# Mutating a nanobody against a RelE family toxin

The target was a type II toxin-antitoxin system RelE family toxin from Roseobacteraceae.

Target sequence: MKFEILFRSAAMKQFQALSKTDQRLVAAKIDKLGEDASPAGSKKLKGHDSLWRIRSGSLRVVYLQPDSEGRIFILKIGNRGRIYRNL

Starting nanobody, numbered sequentially along the chain: QVQLAETGGGLVQPGGARTLSCAASESVTKFLYLGWYRQAPGKPRELVAEIIRRIGTQYGDSLKGRFTISRDNAANTVNLQMNNLAPEDTALYYCNAEVHRDGRWYDYWGQGTQVTVSS

Every structure and effect described here was computed rather than measured.

## Trial 1: W105F

The binder's W105, in CDR3, lay against the target's helical residues R24 and A28. The W105F variant showed essentially unchanged predicted binding and was not kept. Phenylalanine held both contacts and reached target L25, so a smaller ring apparently sufficed in this pose.

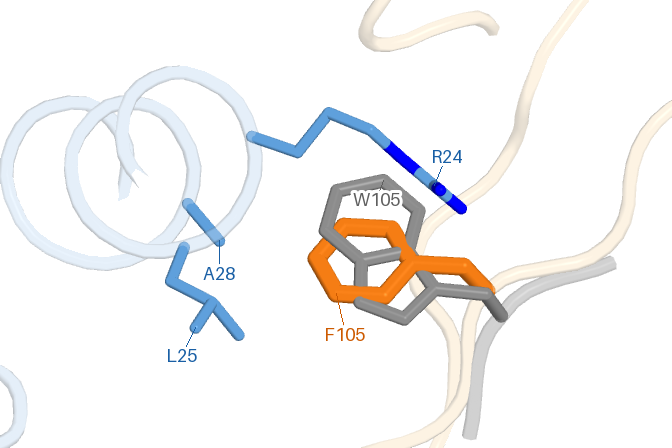
W105F with target R24, L25 and A28, showing the old side chain in gray, the new one in orange and target residues in blue. Each close-up shows one of several predicted models, with close polar atoms joined by dashes; the text counts only contacts that most of the models share.

## Trial 2: Y33F and R54S

In CDR1, Y33 touched target R24 and A27. In CDR2, R54 formed salt bridges with target D31 and E35, touched I5 and G34, and sat near the like-charged K2.

The predictions placed this pair below the working design. F33 added target K20 to its contacts, while S54 touched I5 and hydrogen-bonded to D31. The lost salt bridges may have mattered, but neither mutation was isolated.

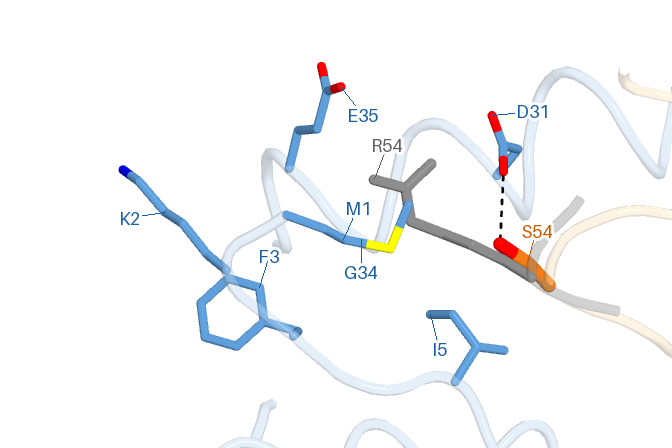
R54S with target residues including I5, D31 and E35.

## Trial 3: R54M

Methionine, long but uncharged, replaced the binder arginine that paired with target D31 and E35. Predicted affinity fell sharply, and no reliable pose emerged. Length alone probably could not substitute for charge beside this acidic patch.

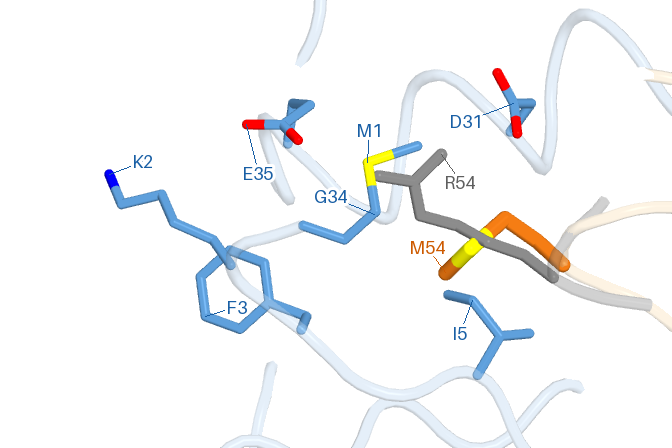
R54M with target residues including K2, D31 and E35.

## Trial 4: R54Y and Q58L

These CDR2 mutations replaced the salt-bridging R54 and also Q58, which hydrogen-bonded to target Q23. The variant showed greatly reduced predicted binding and could not be placed with confidence. Tyrosine lacks the charge and leucine's side chain cannot hydrogen-bond, so either could have contributed.

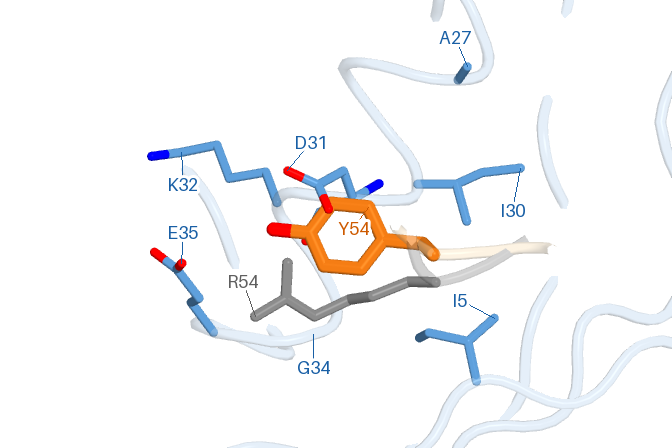
R54Y, laid onto the earlier design's pose, with target residues including I5, D31 and E35.

## Trial 5: R54Y

Here only R54, the partner of target D31 and E35, was changed. The model put R54Y far below the working design, again without a dependable pose. A bulky neutral ring seemed ill suited to this site, and since it was enough to cause a large drop, the effect of Q58L remained unknown.

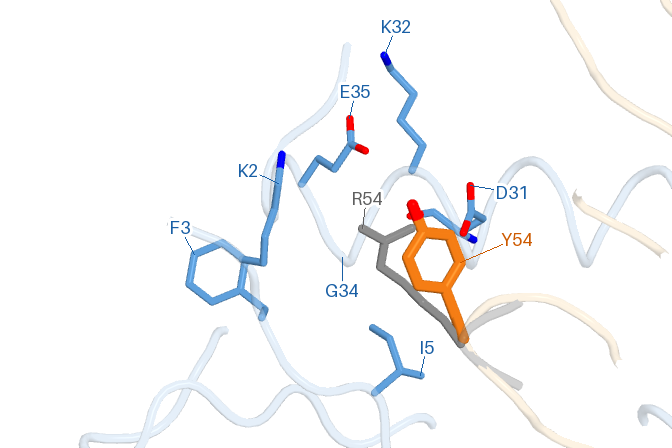
R54Y, laid onto the earlier design's pose, with target residues including K2, D31 and E35.

## Trial 6: Y33L and I55L

Binder Y33 rested on target R24 and A27, while I55 in CDR2 nestled among target F7, F15, A27 and I30. With both changed to leucine, computed affinity dropped steeply and the pose became uncertain. Both sites stayed hydrophobic, suggesting that shape mattered at one or both.

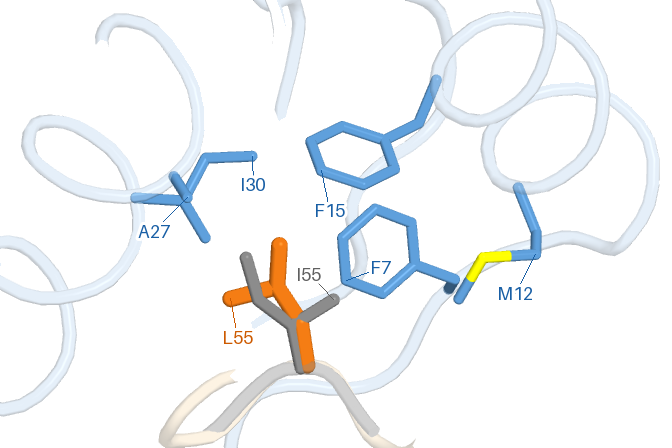
I55L with target F7, M12, F15, A27 and I30.

## Trial 7: L32W

L32, in CDR1, contacted target A28 and D31. The L32W variant showed improved predicted binding and became the working design.

The pose shifted, with tryptophan covering target F15, A27, I30 and D31 and hydrogen-bonding to D31. Burying more hydrophobic surface plausibly explained the gain. Binder Y33 left target R24 and A27 for K20 and a hydrogen bond to Q23, and binder R54 moved from target G34 toward F7.

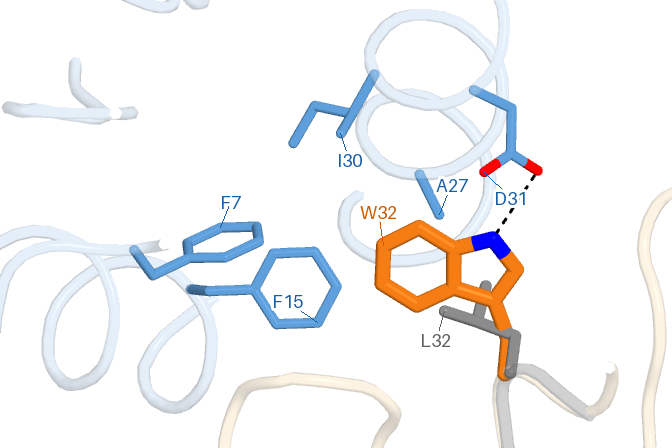
L32W, with the old binder laid onto the new pose, beside target F7, F15, A27, I30 and D31.

## Trial 8: W105F

In the shifted pose, binder W105 lay against target R24 and A27. The predictions ranked W105F far below the working design, with no trustworthy pose. The mutation had been neutral in trial 1, so the new arrangement seemed more dependent on the larger ring.

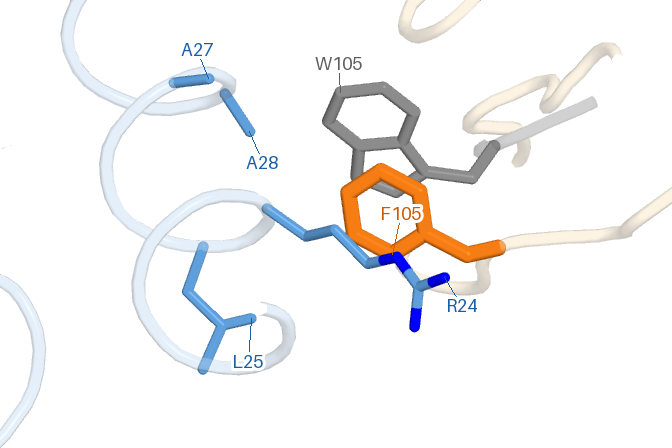
W105F with target R24, L25, A27 and A28.

## Trial 9: R54S

Binder R54 now touched target I5 and F7 and hydrogen-bonded to the I5 backbone. Under R54S, predicted affinity hardly moved, and the working design stood. Serine only grazed target F7 and M12, while binder W32 gained contact with F7. Arginine had no salt bridges in this pose, which probably made it dispensable.

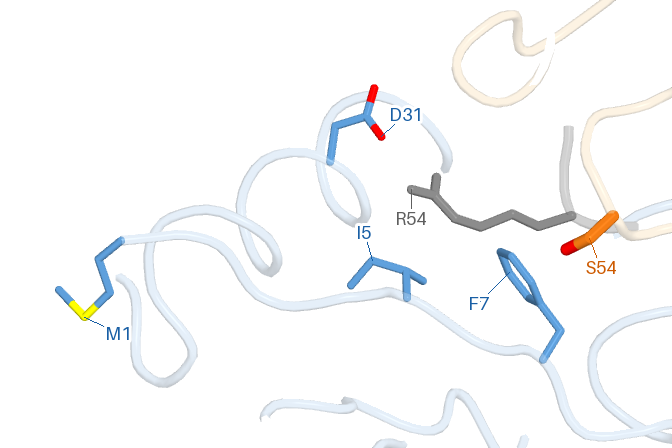
R54S with target M1, I5, F7 and D31.

## Trial 10: R54A

The same arginine, beside target I5 and F7, was shortened to alanine. This variant showed about the same predicted binding and was not adopted. Alanine merely brushed target M12, and binder W32 again reached F7, supporting the idea that position 54 contributed little here.

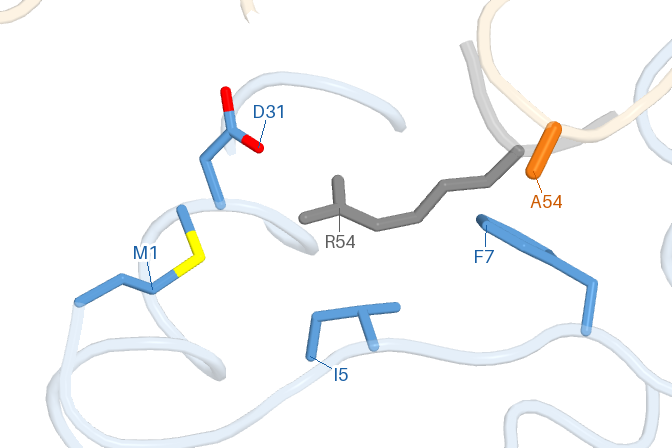
R54A with target M1, I5, F7 and D31.

## Trial 11: Y33N

Binder Y33 leaned on target K20 and hydrogen-bonded to Q23. The calculation placed Y33N far below the working design and found no convincing pose. Asparagine can hydrogen-bond, but probably lacked the ring's reach and broad packing surface.

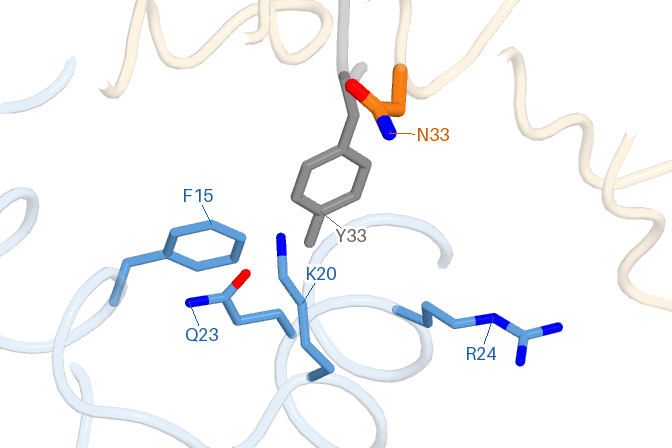
Y33N with target F15, K20, Q23 and R24.

## Trial 12: I52Q and H100F

I52 in CDR2 touched target F15, while H100 in CDR3 touched target A28 and hydrogen-bonded to D31. Under these mutations, modelled affinity fell heavily and the pose was unresolved. One put a polar group beside a hydrophobic residue and the other removed a hydrogen-bonding group, but their effects could not be separated.

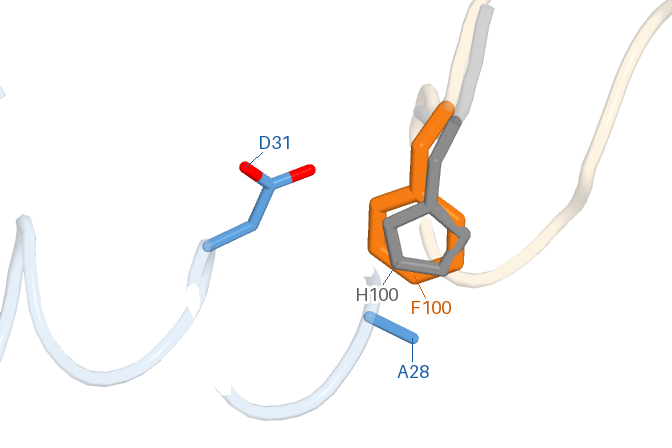
H100F, laid onto the earlier design's pose, with target A28 and D31.

## Trial 13: W105R

Arginine replaced the binder tryptophan covering target R24 and A27. The variant showed much weaker predicted binding. R105 still touched R24, bringing two positive charges together, but lost A27. Binder T57 also lost a backbone hydrogen bond to target Q16, and binder E98 its salt bridge to K20. Repulsion probably compounded the loss of the ring.

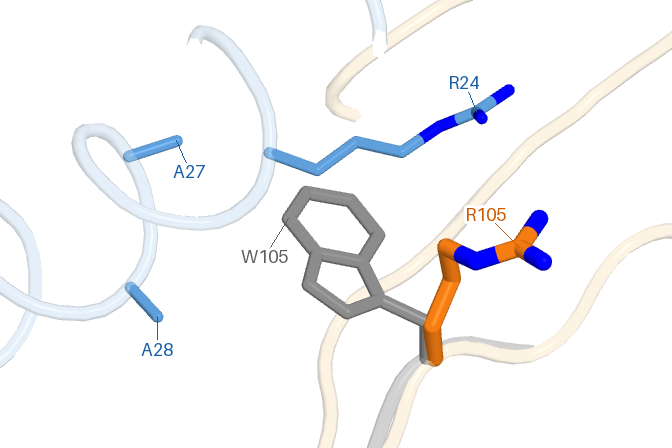
W105R with target R24, A27 and A28.

## Trial 14: W105S

The same tryptophan over target R24 and A27 became serine. The model ranked W105S far below the working design and could not settle on a pose. Serine adds no charge, so losing the large ring appeared costly even without repulsion.

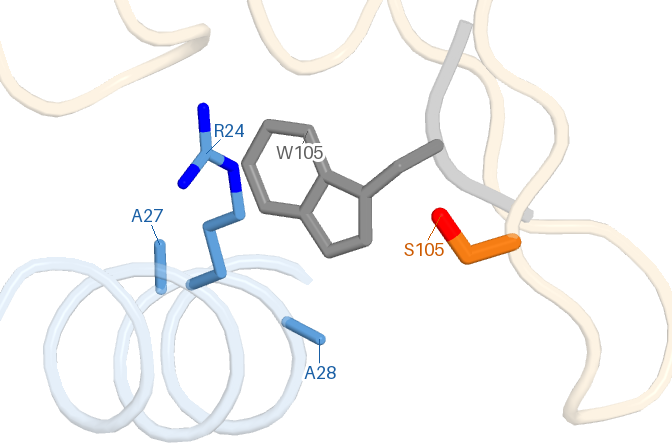
W105S with target R24, A27 and A28.

## Trial 15: E98T

In CDR3, E98 formed salt bridges with target K20 and R24. Under E98T, predicted affinity rose, and the mutation joined L32W in the working design.

Threonine only skimmed R24, but binder D107 formed a new salt bridge with it. The shorter, neutral side chain may have allowed a better pairing, although the contacts alone did not explain the gain.

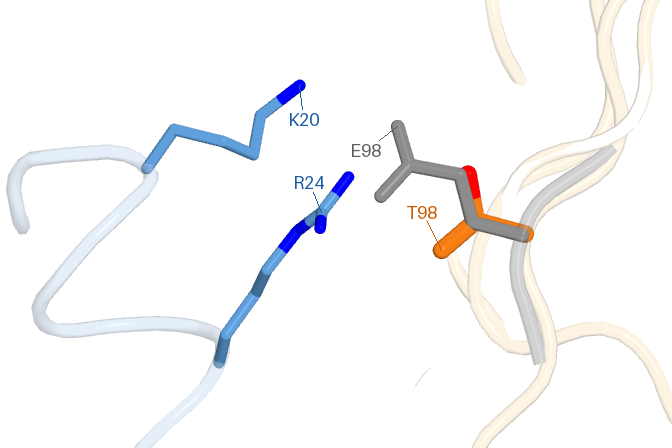
E98T with target K20 and R24.

## Trial 16: W105F

With T98 in place, binder W105 still contacted target R24 and A27. The W105F variant showed a large loss of predicted binding and no reliable pose. As in trial 8, the W32 design seemed to need the full tryptophan ring at 105.

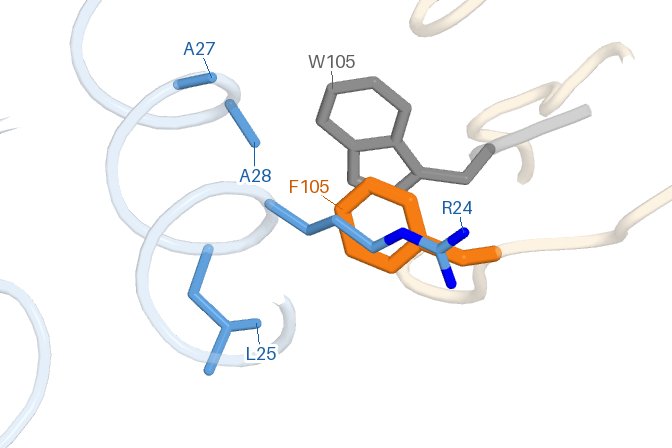
W105F with target R24, L25, A27 and A28.

## Trial 17: W32L and Y33F

Binder W32 touched target F15, A27 and D31, hydrogen-bonding to D31, while Y33 touched target K20 and hydrogen-bonded to Q23. The predictions placed this pair above the working design, and both mutations were kept.

The restored L32 met target A27, A28 and D31, and F33 spread across K20, R24 and A27. Binder R53 regained a salt bridge to target D31, and R54 turned back toward D31 and G34. This resembled the starting arrangement, which may have suited T98 better, but neither mutation could be credited alone.

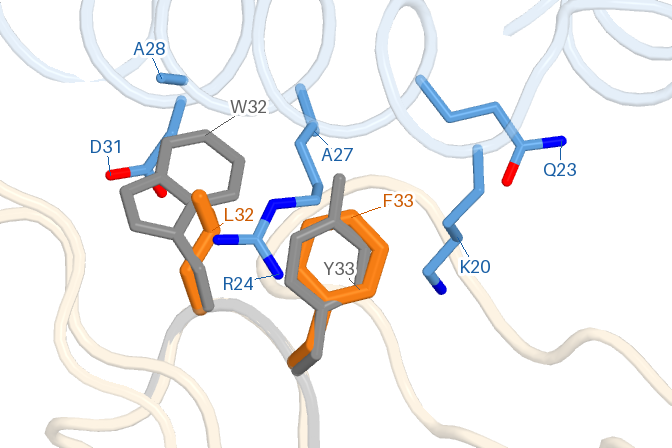
W32L and Y33F, with the old binder laid onto the new pose, beside target K20, Q23, R24, A27, A28 and D31.

## Trial 18: F33Q and D107E

Binder F33 lay across target K20, R24 and A27, and D107 in CDR3 paired with target R24. Under these mutations, predicted affinity fell sharply. E107 preserved the salt bridge, whereas Q33 made no lasting target contact. That pointed toward the missing ring, though the mutations were not tested separately.

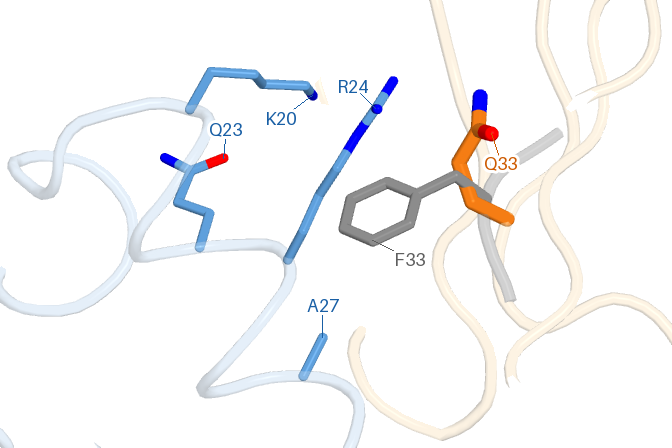
F33Q with target K20, Q23, R24 and A27.

## The best design

The design from trial 17 was the best overall, with a confidently modelled interface and far better predicted binding than the start. Because position 32 had returned to leucine, it differed only by Y33F and E98T.

Final sequence: QVQLAETGGGLVQPGGARTLSCAASESVTKFLFLGWYRQAPGKPRELVAEIIRRIGTQYGDSLKGRFTISRDNAANTVNLQMNNLAPEDTALYYCNATVHRDGRWYDYWGQGTQVTVSS

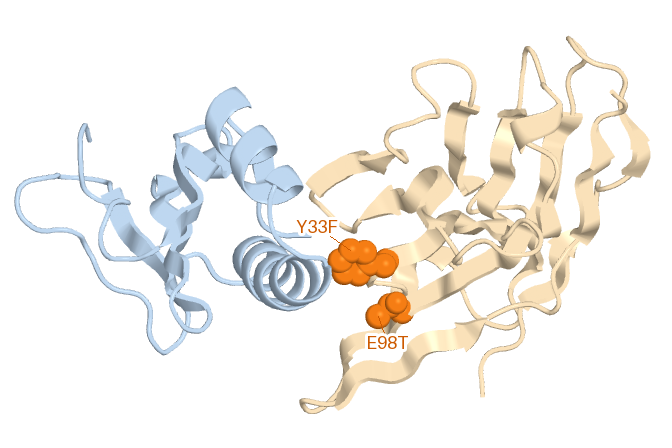
The whole final complex, with the target pale blue, the binder pale orange and side chains that differ from the start as orange spheres.

## What this target wants from a binder

The predictions favored aromatic cover around target R24, supplied by binder F33 and W105. Tryptophan was the safest choice at 105, since phenylalanine was tolerated only in the starting design. Binder L32 contacted target A27, A28 and D31, while I52 and I55 covered the hydrophobic patch around F15, although neither isoleucine was tested alone.

Around these contacts, the favored design paired opposite charges: binder R53 and R54 with target D31, R54 with E35, E50 with K20, and D107 with R24. Binder Q58 hydrogen-bonded to target Q23 and H100 touched A28. At binder position 98, threonine was preferred to glutamate despite the salt bridges given up.

The predictions argued against non-aromatic residues at binder position 33, small or positive ones at 105, and bulky neutral ones at 54 when arginine there paired with the target's acids. Tolerance at 54 and 105 varied with the pose, so both would merit retesting after any shift.